# Fitting a minibinder to an AraC family regulator

The surface this binder covers is a mostly helical face of an AraC family transcriptional regulator from Burkholderiaceae, where nonpolar side chains lie among polar and charged ones. The binder has 94 residues and three helices. Every structure and every verdict on binding here comes from computation, and none has been measured.

Target sequence: MPSGWLALAADARLGPSVQAVLQAPEKPWTVESLGDTSAMSRATYARHFRERAGMSVGAFVAQIRMMHACALLQDTQRGQAEIGQAVGYQSEAAFGKAFRAVLGTTPGRWRRAQRES

Starting binder: SNIKNLLIELQLLIYRLFLLALKPKEGDDEDVEEIFKSSLERIKKRVKKYLKENGASEEEKEEAEEIFKKYEKEAKEHVKYVKEKIEKRKKKKK

This is the structural model for those sequences.
Amino acid sequence: MPSGWLALAADARLGPSVQAVLQAPEKPWTVESLGDTSAMSRATYARHFRERAGMSVGAFVAQIRMMHACALLQDTQRGQAEIGQAVGYQSEAAFGKAFRAVLGTTPGRWRRAQRES
Amino acid sequence: SNIKNLLIELQLLIYRLFLLALKPKEGDDEDVEEIFKSSLERIKKRVKKYLKENGASEEEKEEAEEIFKKYEKEAKEHVKYVKEKIEKRKKKKK
Repeated sequence: MPSGWLALAADARLGPSVQAVLQAPEKPWTVESLGDTSAMSRATYARHFRERAGMSVGAFVAQIRMMHACALLQDTQRGQAEIGQAVGYQSEAAFGKAFRAVLGTTPGRWRRAQRES
Repeated sequence: SNIKNLLIELQLLIYRLFLLALKPKEGDDEDVEEIFKSSLERIKKRVKKYLKENGASEEEKEEAEEIFKKYEKEAKEHVKYVKEKIEKRKKKKK
């Protein structure tokens, strides 16, 4: 579970890049572009991130994208395809796969479960 | 699982707290702690209701309680962080 977001955001070297992802998860972040925001080489950034976060950069970005998707599912009437595009996925299929991998269910089921509560 | 759903909702609450710190509106920072507490209480009620309605075992109830304790502690740290970021931002504007 991502209990370490606070520690990552407060990290002297990772903080700027973590905050950048939180602010705009839909952008096509790469280890290279995030390393640039933290003044690190690609290899140094990937290693430091893995050590501090316990997950890959890609897994972290996907997690934040899914949290943003959940907020959109709760706050709007937008469909799956629109939300997937808004959080940075190139297709509804890619979004659905990522959502199930992170959330364990489909966007539609997740949305319904929130309304029933 | 039901515990997985609980963790996801707590994670979403933490994410929304980070958004308040990063994308502020003037009214959004009035009472971050109260917003957190009310949201957490709502999540607790929903999970307790679900566990009762589905006949959760004593082991499942204990697991849920341990998870609530862990995440409530972490979320309080996030609230503190968010409040510090908001205060820092206000000082920069002045």

Each trial makes one or more replacements in the binder and is compared with the baseline, the best design up to that point.

## Trial 1: Glu9Thr

What happens when Glu9, in the binder's first helix, becomes threonine?

Result: The variant is predicted to bind more weakly. Glu9 forms a hydrogen bond with the target's Gln114, whereas threonine makes no lasting contact. The shorter side chain probably cannot reach the glutamine amide.

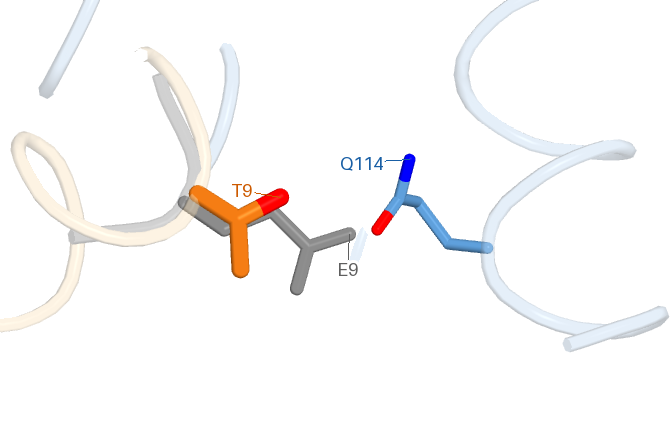
Glu9Thr beside target Gln114, with the old side chain gray, the new one orange and target residues blue. In every panel, a dashed line is a polar contact in that particular model; the text counts only contacts that most of the models share.

## Trial 2: Ile8Trp/Glu9Asn/Glu74Gln

How does tryptophan at position 8 fare alongside amides at 9 and 74?

Result: Predicted binding is reduced. Ile8 rests against target Leu103, and tryptophan extends that contact to Met66, Met67, Cys70 and Val102. However, Asn9 gives up the hydrogen bond to target Gln114, and Gln74, in helix 3, leaves target Ser3 and only grazes Leu6. The lost bond echoes the first trial, though any of these replacements could contribute.

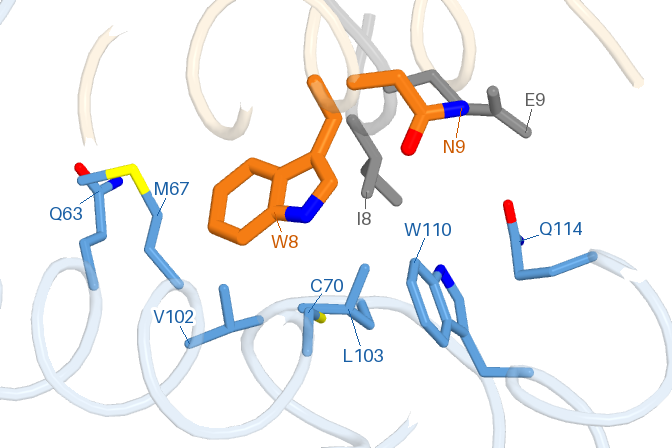
Ile8Trp and Glu9Asn with target Met67, Cys70, Leu103 and Gln114.

## Trial 3: Leu7Trp/Tyr15Ser/Glu77Met

What follows from enlarging position 7, shrinking 15 and uncharging 77?

Result: The predicted loss is large, and the binder has no reliable placement. In the baseline, Tyr15 lies against target Trp5, Leu22, Met67 and His68, and hydrogen-bonds to that histidine. Leu7 meets only target Met1, and Glu77 skims Leu6. Removing the ring is the likeliest cause, since serine cannot fill its space, but the effects are not separated.

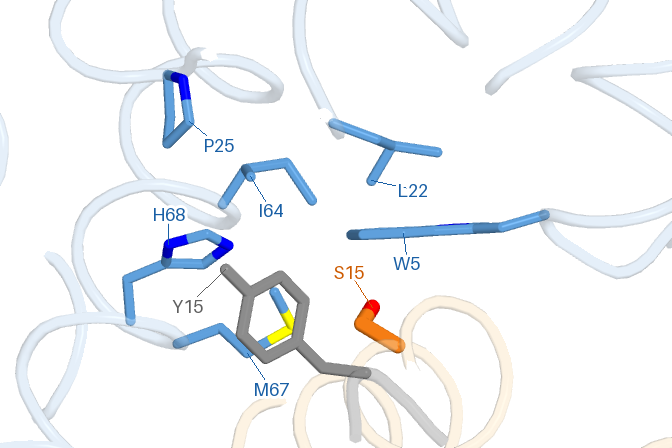
Tyr15Ser among target Trp5, Leu22, Met67 and His68.

## Trial 4: Gln11Arg

How does arginine compare with glutamine at position 11 of helix 1?

Result: This replacement is computed to be unfavorable. Gln11 nestles among target Pro2, Trp5, Gln63 and Met67; arginine keeps only Trp5 and Met67. A longer, charged side chain may fit poorly in this largely nonpolar spot, where it finds no acidic partner.

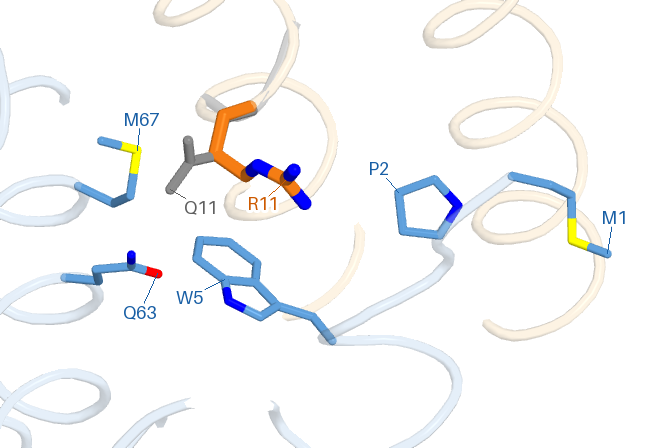
Gln11Arg with target Pro2, Trp5, Gln63 and Met67.

## Trial 5: Phe18Leu

What does exchanging a ring for a branched chain do at position 18?

Result: The variant is predicted to bind more tightly and becomes the baseline. Leucine keeps phenylalanine's contacts with target Trp5, Leu6 and Leu22, but not Ala9. Along helix 1, Lys4 gains a hydrogen bond to the target's Gly104 backbone, Ile8 reaches target Trp110, and Leu12 reaches target Ala71. Tyr15 loses its hydrogen bond, and Gln11 leaves target Pro2. Leucine may let the helix settle better while keeping this site hydrophobic.

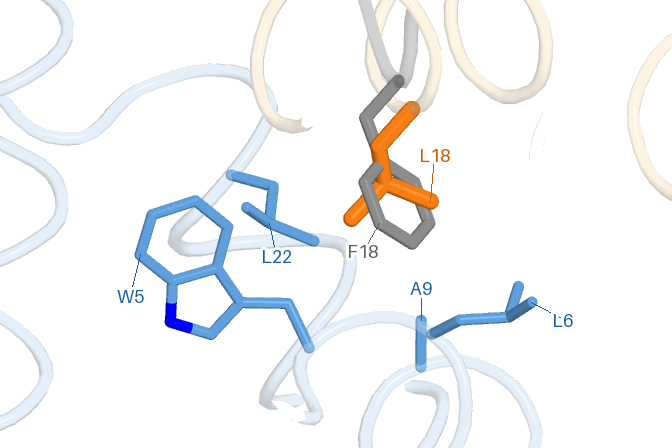
Phe18Leu with target Trp5, Leu6, Ala9 and Leu22.

## Trial 6: Glu9Gln/Leu12Met/Leu18Val/Leu22His

What if three leucines of helix 1 change together with Glu9?

Result: Predicted binding is sharply reduced, and the model cannot settle on a complex. The baseline leucines span much of the site: Leu12 on target Met67, Cys70 and Ala71, Leu18 by target Trp5, and Leu22 on target Gln19, Leu22 and Gln23. Glu9 leans on target Trp110. Reshaping so much at once plausibly spoils the fit, with no single culprit identifiable.

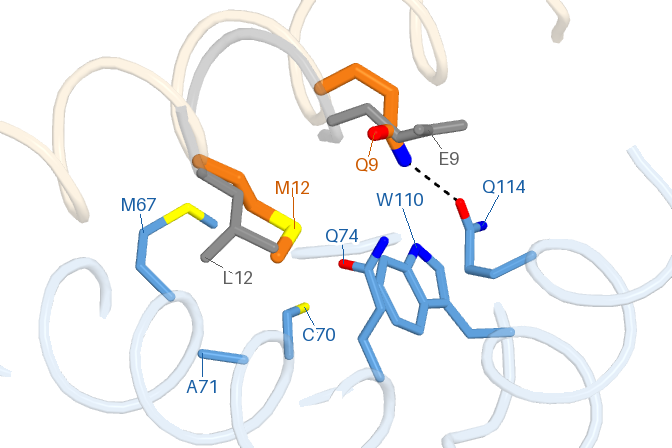
Leu12Met and Glu9Gln with target Met67, Cys70, Trp110 and Gln114.

## Trial 7: Leu22Thr

How does threonine do at the end of helix 1?

Result: It brings a predicted loss. Like leucine, threonine touches target Gln19, Leu22 and Gln23 and forms a backbone hydrogen bond to Gln23, so the local partners do not explain the outcome. Elsewhere, Tyr15 regains its hydrogen bond, but Ile14 leaves target Trp5, and Lys4 and Glu74 lose bonds to the target backbone. Leucine's larger nonpolar surface may hold the helix in a better position.

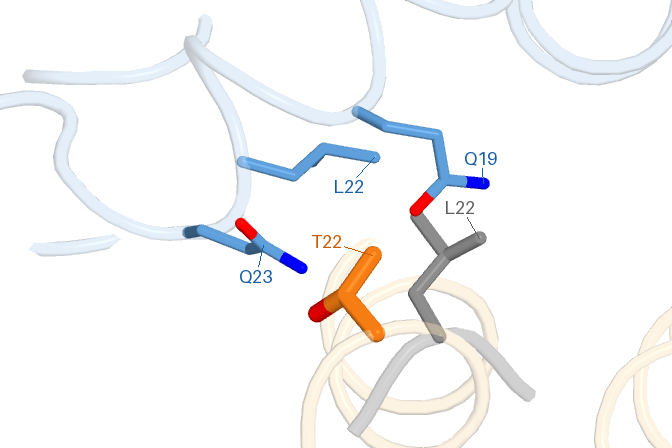
Leu22Thr with target Gln19, Leu22 and Gln23.

## Trial 8: Tyr15Asp/Lys23Glu/Arg46Tyr/Tyr81Asp

What comes of adding three acids and turning Arg46 into tyrosine?

Result: The variant is predicted to bind far more weakly, with no dependable docking. Aspartates replace both the Tyr15 ring and Tyr81, which covers target Leu6, and burying charge against nonpolar groups is generally costly. Lys23 and Arg46, hydrogen-bonded to target Gln23 and Gln114 respectively, also change, so the blame may be shared.

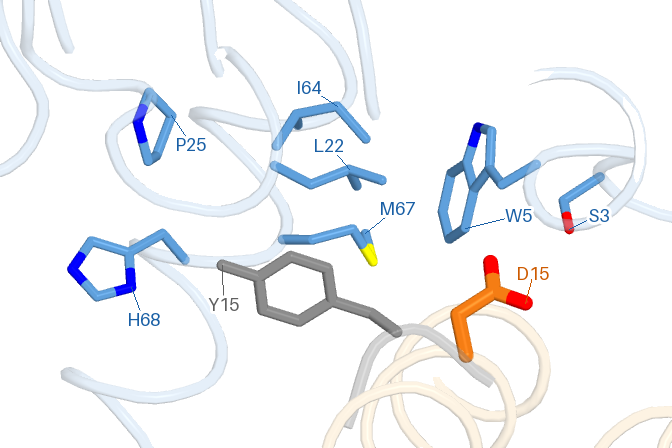
Tyr15Asp, overlaid on the baseline pose, with target Trp5, Leu22, Met67 and His68.

## Trial 9: Leu12Ala/Leu22Asn/Arg46Glu/His78Asn

How does the binder respond to these replacements across all three helices?

Result: The set is computed to be strongly unfavorable, and the complex becomes uncertain. Alanine would cover less of target Met67 and Cys70, and Asn22 offers target Leu22 a polar neighbor. Glu46 cannot donate arginine's hydrogen bond to target Gln114, while Asn78 removes a ring from target Leu6. Each is a plausible contributor.

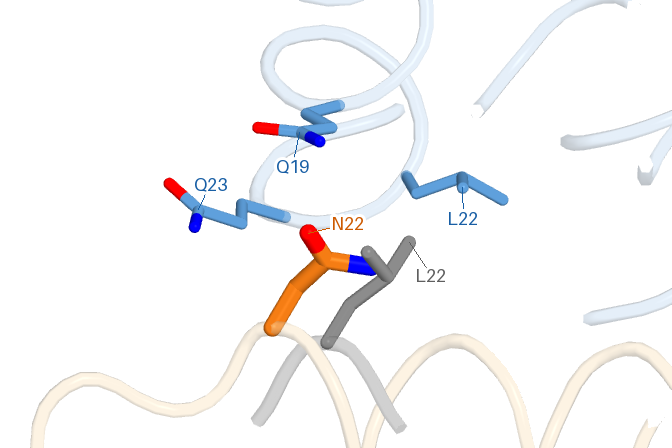
Leu22Asn with target Gln19, Leu22 and Gln23.

## Trial 10: Tyr15Ser/Arg46Lys/Lys70Asp/Glu74Asp

What does serine at 15 do alongside three exchanges of charged residues?

Result: There is a large predicted loss, with no trustworthy binding arrangement. Tyr15Ser is shared with trial 3, which strengthens the suspicion that the ring matters. Still, Glu74 hydrogen-bonds to target Ser3 and Gly4, Arg46 bonds to target Gln114, and Lys70 brushes target Pro2, so other contacts are at stake too.

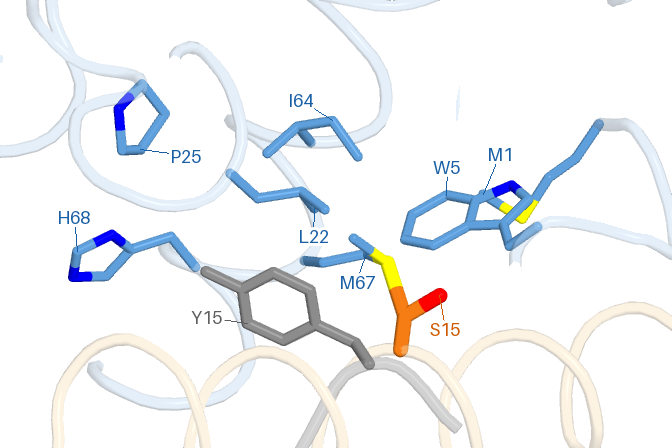
Tyr15Ser with target Trp5, Ile64, Met67 and His68.

## Trial 11: Leu12Arg

What happens when arginine takes position 12, midway along helix 1?

Result: Predicted binding is greatly reduced. Arginine touches target Met67 and Trp110 and hydrogen-bonds to Gln74, but abandons leucine's contacts with Cys70 and Ala71. The binder's Lys4, Ile8 and Arg16 lose contacts as well. The new polar bond apparently cannot repay the disruption of a hydrophobic seat.

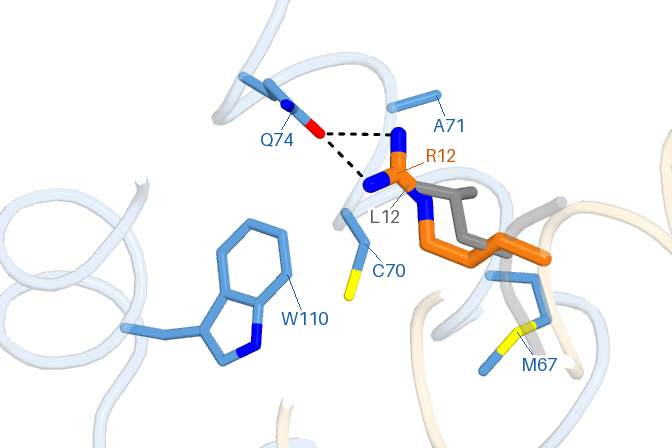
Leu12Arg with target Met67, Cys70, Ala71, Gln74 and Trp110.

## Trial 12: Arg16Lys/Leu18Thr/Leu22His/Glu74Asp

How do two more polar residues combine with two charge-preserving replacements?

Result: The combination is computed to be unfavorable, and the binder shifts. Lys16 preserves arginine's hydrogen bond to target Gln74 and salt bridge with Asp75. Thr18 only grazes target Trp5 and Leu22, while His22 leaves target Leu22 and hydrogen-bonds to Gln19 and Gln23. Asp74 trades bonds to target Ser3 and Gly4 for contact with Leu6 and Ala7. Thinner hydrophobic packing is one reasonable explanation.

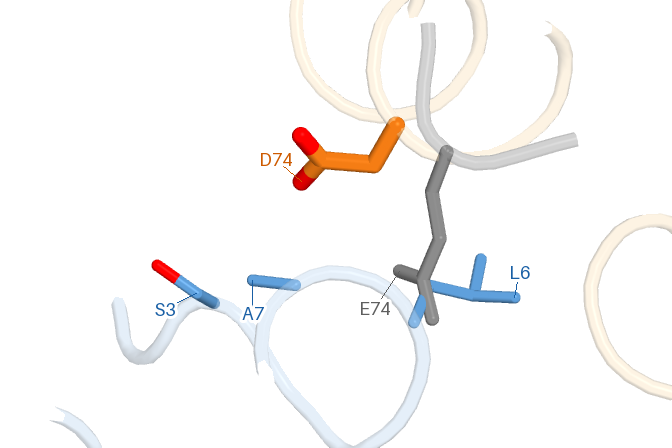
Glu74Asp with target Ser3, Leu6 and Ala7, the old binder overlaid on the new pose.

## Trial 13: Asn5Asp/Lys45Arg/Glu77Lys/Val82Ala

What is the effect of two charge changes, a swap of basic residues and a shortened valine?

Result: Predicted binding is improved, and all four replacements join the baseline. The contacts offer little explanation. Positions 45 and 82 have no steady partner before or after, while 5 and 77 still only skim target Trp110 and Leu6 respectively. The binder's Lys70 gains contact with target Met1 and Pro2, as Glu74 lets go of target Ser3. Charge distribution or helix stability might be responsible.

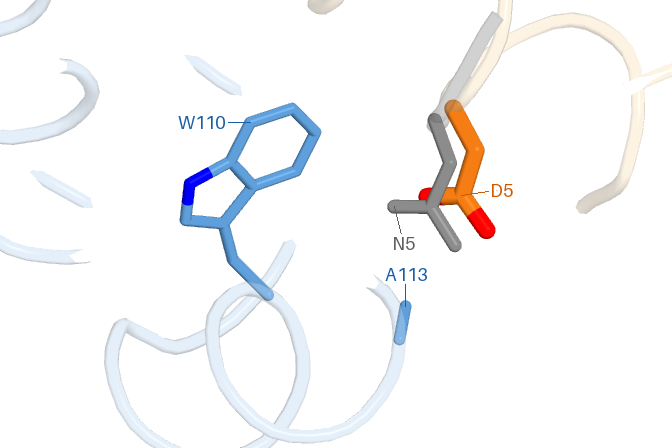
Asn5Asp near target Trp110 and Ala113.

## Trial 14: Ile8Thr

How does threonine compare with isoleucine, another beta-branched residue, at position 8?

Result: The variant is predicted to bind more weakly. Both side chains touch target Leu103 and Trp110, and the only contact lost is between binder Lys70 and target Met1. A smaller side chain bearing a hydroxyl presumably covers this nonpolar patch less well.

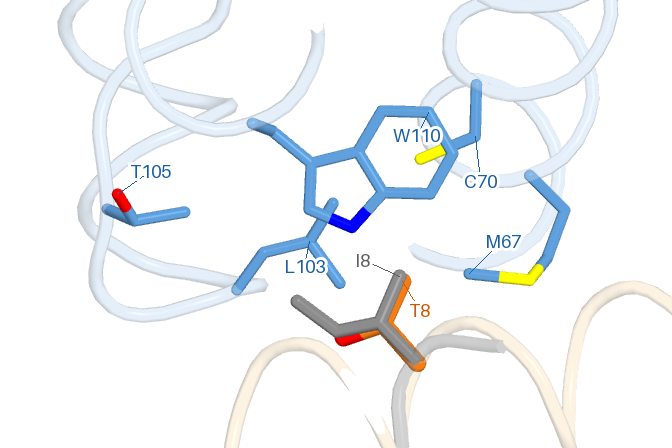
Ile8Thr with target Leu103 and Trp110.

## Trial 15: Lys4Glu/Tyr15Arg/Arg16Met/Leu22Val

What follows from rearranging the charges of helix 1 and shortening position 22?

Result: The predicted loss is severe, and no convincing complex emerges. Met16 cannot form a salt bridge with target Asp75, and Arg15 brings charge to the ring's mostly nonpolar site. Lys4, bonded to the target's Gly104 backbone, reverses charge, and valine offers target Leu22 less reach. These effects cannot be disentangled.

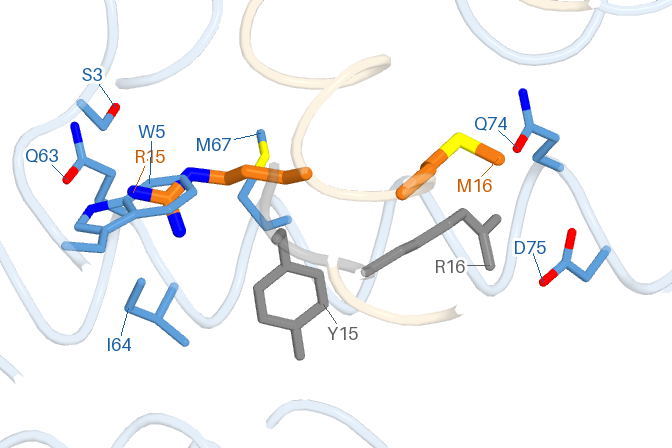
Tyr15Arg and Arg16Met, overlaid on the baseline pose, with target Trp5, Met67, Gln74 and Asp75.

## Trial 16: Ile67Leu/Tyr71Lys/His78Met

What happens when all the replacements fall in helix 3?

Result: They give a predicted gain and are carried forward. Position 67 stays out of steady contact. Lys71 keeps tyrosine's hydrogen bond to the target's Met1 backbone but loses its packing against Met1 and Pro2. Met78 covers target Leu6 as histidine does, perhaps as a better nonpolar match. Farther away, binder Ser1 and Asp5 engage target Ala113 and Gln11 reaches target Met1, while binder Arg16 and Leu22 shed some contacts. The credit belongs to the set.

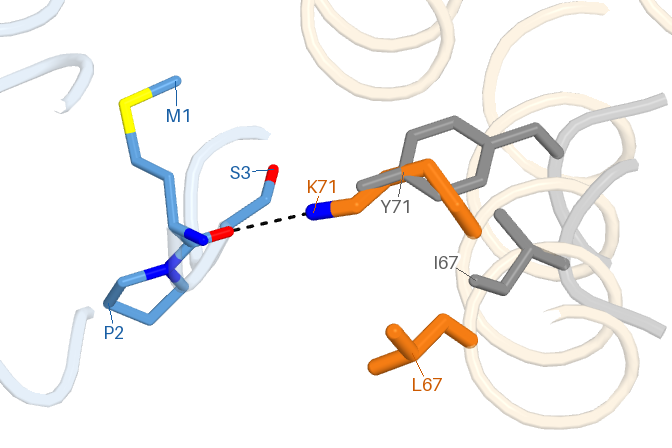
Tyr71Lys and Ile67Leu with target Met1, Pro2 and Ser3.

## Trial 17: Leu18Arg/Arg42Ala/Lys71Met

What if position 18 gains a positive charge while 42 and 71 lose theirs?

Result: Predicted binding is much reduced, and the binder's placement is unresolved. Leu18 sits against target Trp5 and Leu22, an unwelcoming setting for arginine and the likeliest source of trouble. Yet methionine also lacks the amino group of Lys71, which bonds to target Met1, and Arg42, though without a steady target contact, could support the fold.

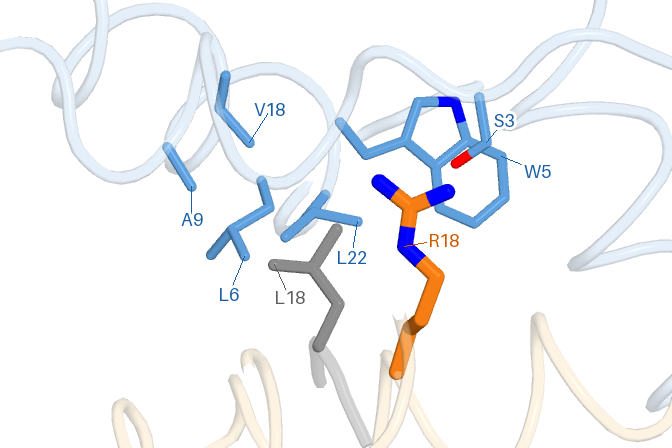
Leu18Arg, overlaid on the baseline pose, with target Trp5, Leu6, Val18 and Leu22.

## The overall best design

The best design comes from trial 16 and carries Asn5Asp/Phe18Leu/Lys45Arg/Ile67Leu/Tyr71Lys/Glu77Lys/His78Met/Val82Ala. It is predicted to bind far more tightly than the starting binder, and its interface is modelled with confidence.

Final binder: SNIKDLLIELQLLIYRLLLLALKPKEGDDEDVEEIFKSSLERIKRRVKKYLKENGASEEEKEEAEELFKKKEKEAKKMVKYAKEKIEKRKKKKK

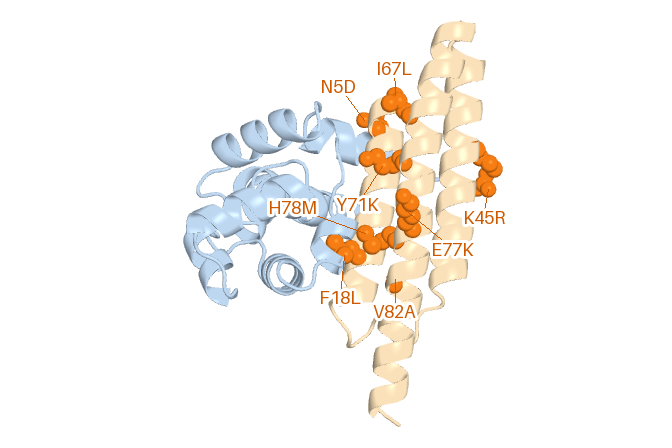
The final complex, with the target pale blue, the binder pale orange and side chains that differ from the start as orange spheres.

## What this target wants

The predictions favor a hydrophobic stripe along the binder's first helix. Ile8 covers target Leu103 and Trp110, Leu12 sits on target Met67, Cys70 and Ala71, and binder Leu18 and Leu22 close around the target's own Leu22. Single replacements support all four choices, including leucine over phenylalanine at 18. Within the stripe, Tyr15 spans target Trp5 and Met67 and hydrogen-bonds to His68. It appears central, although it is only ever replaced together with other residues. Beside it, position 11 does better with neutral glutamine than with arginine.

Around that stripe, the models favor polar side chains with enough reach: Glu9 for target Gln114, and a positive residue at 16 for target Gln74 and Asp75. In the final model, Asp5 also pairs with target Arg109, and Met78 and Tyr81 of helix 3 cover target Leu6, though none of these is tested alone.

The predictions argue against shortening Glu9, removing the Tyr15 ring, or putting charged or small polar residues into the stripe, even when they offer a new hydrogen bond.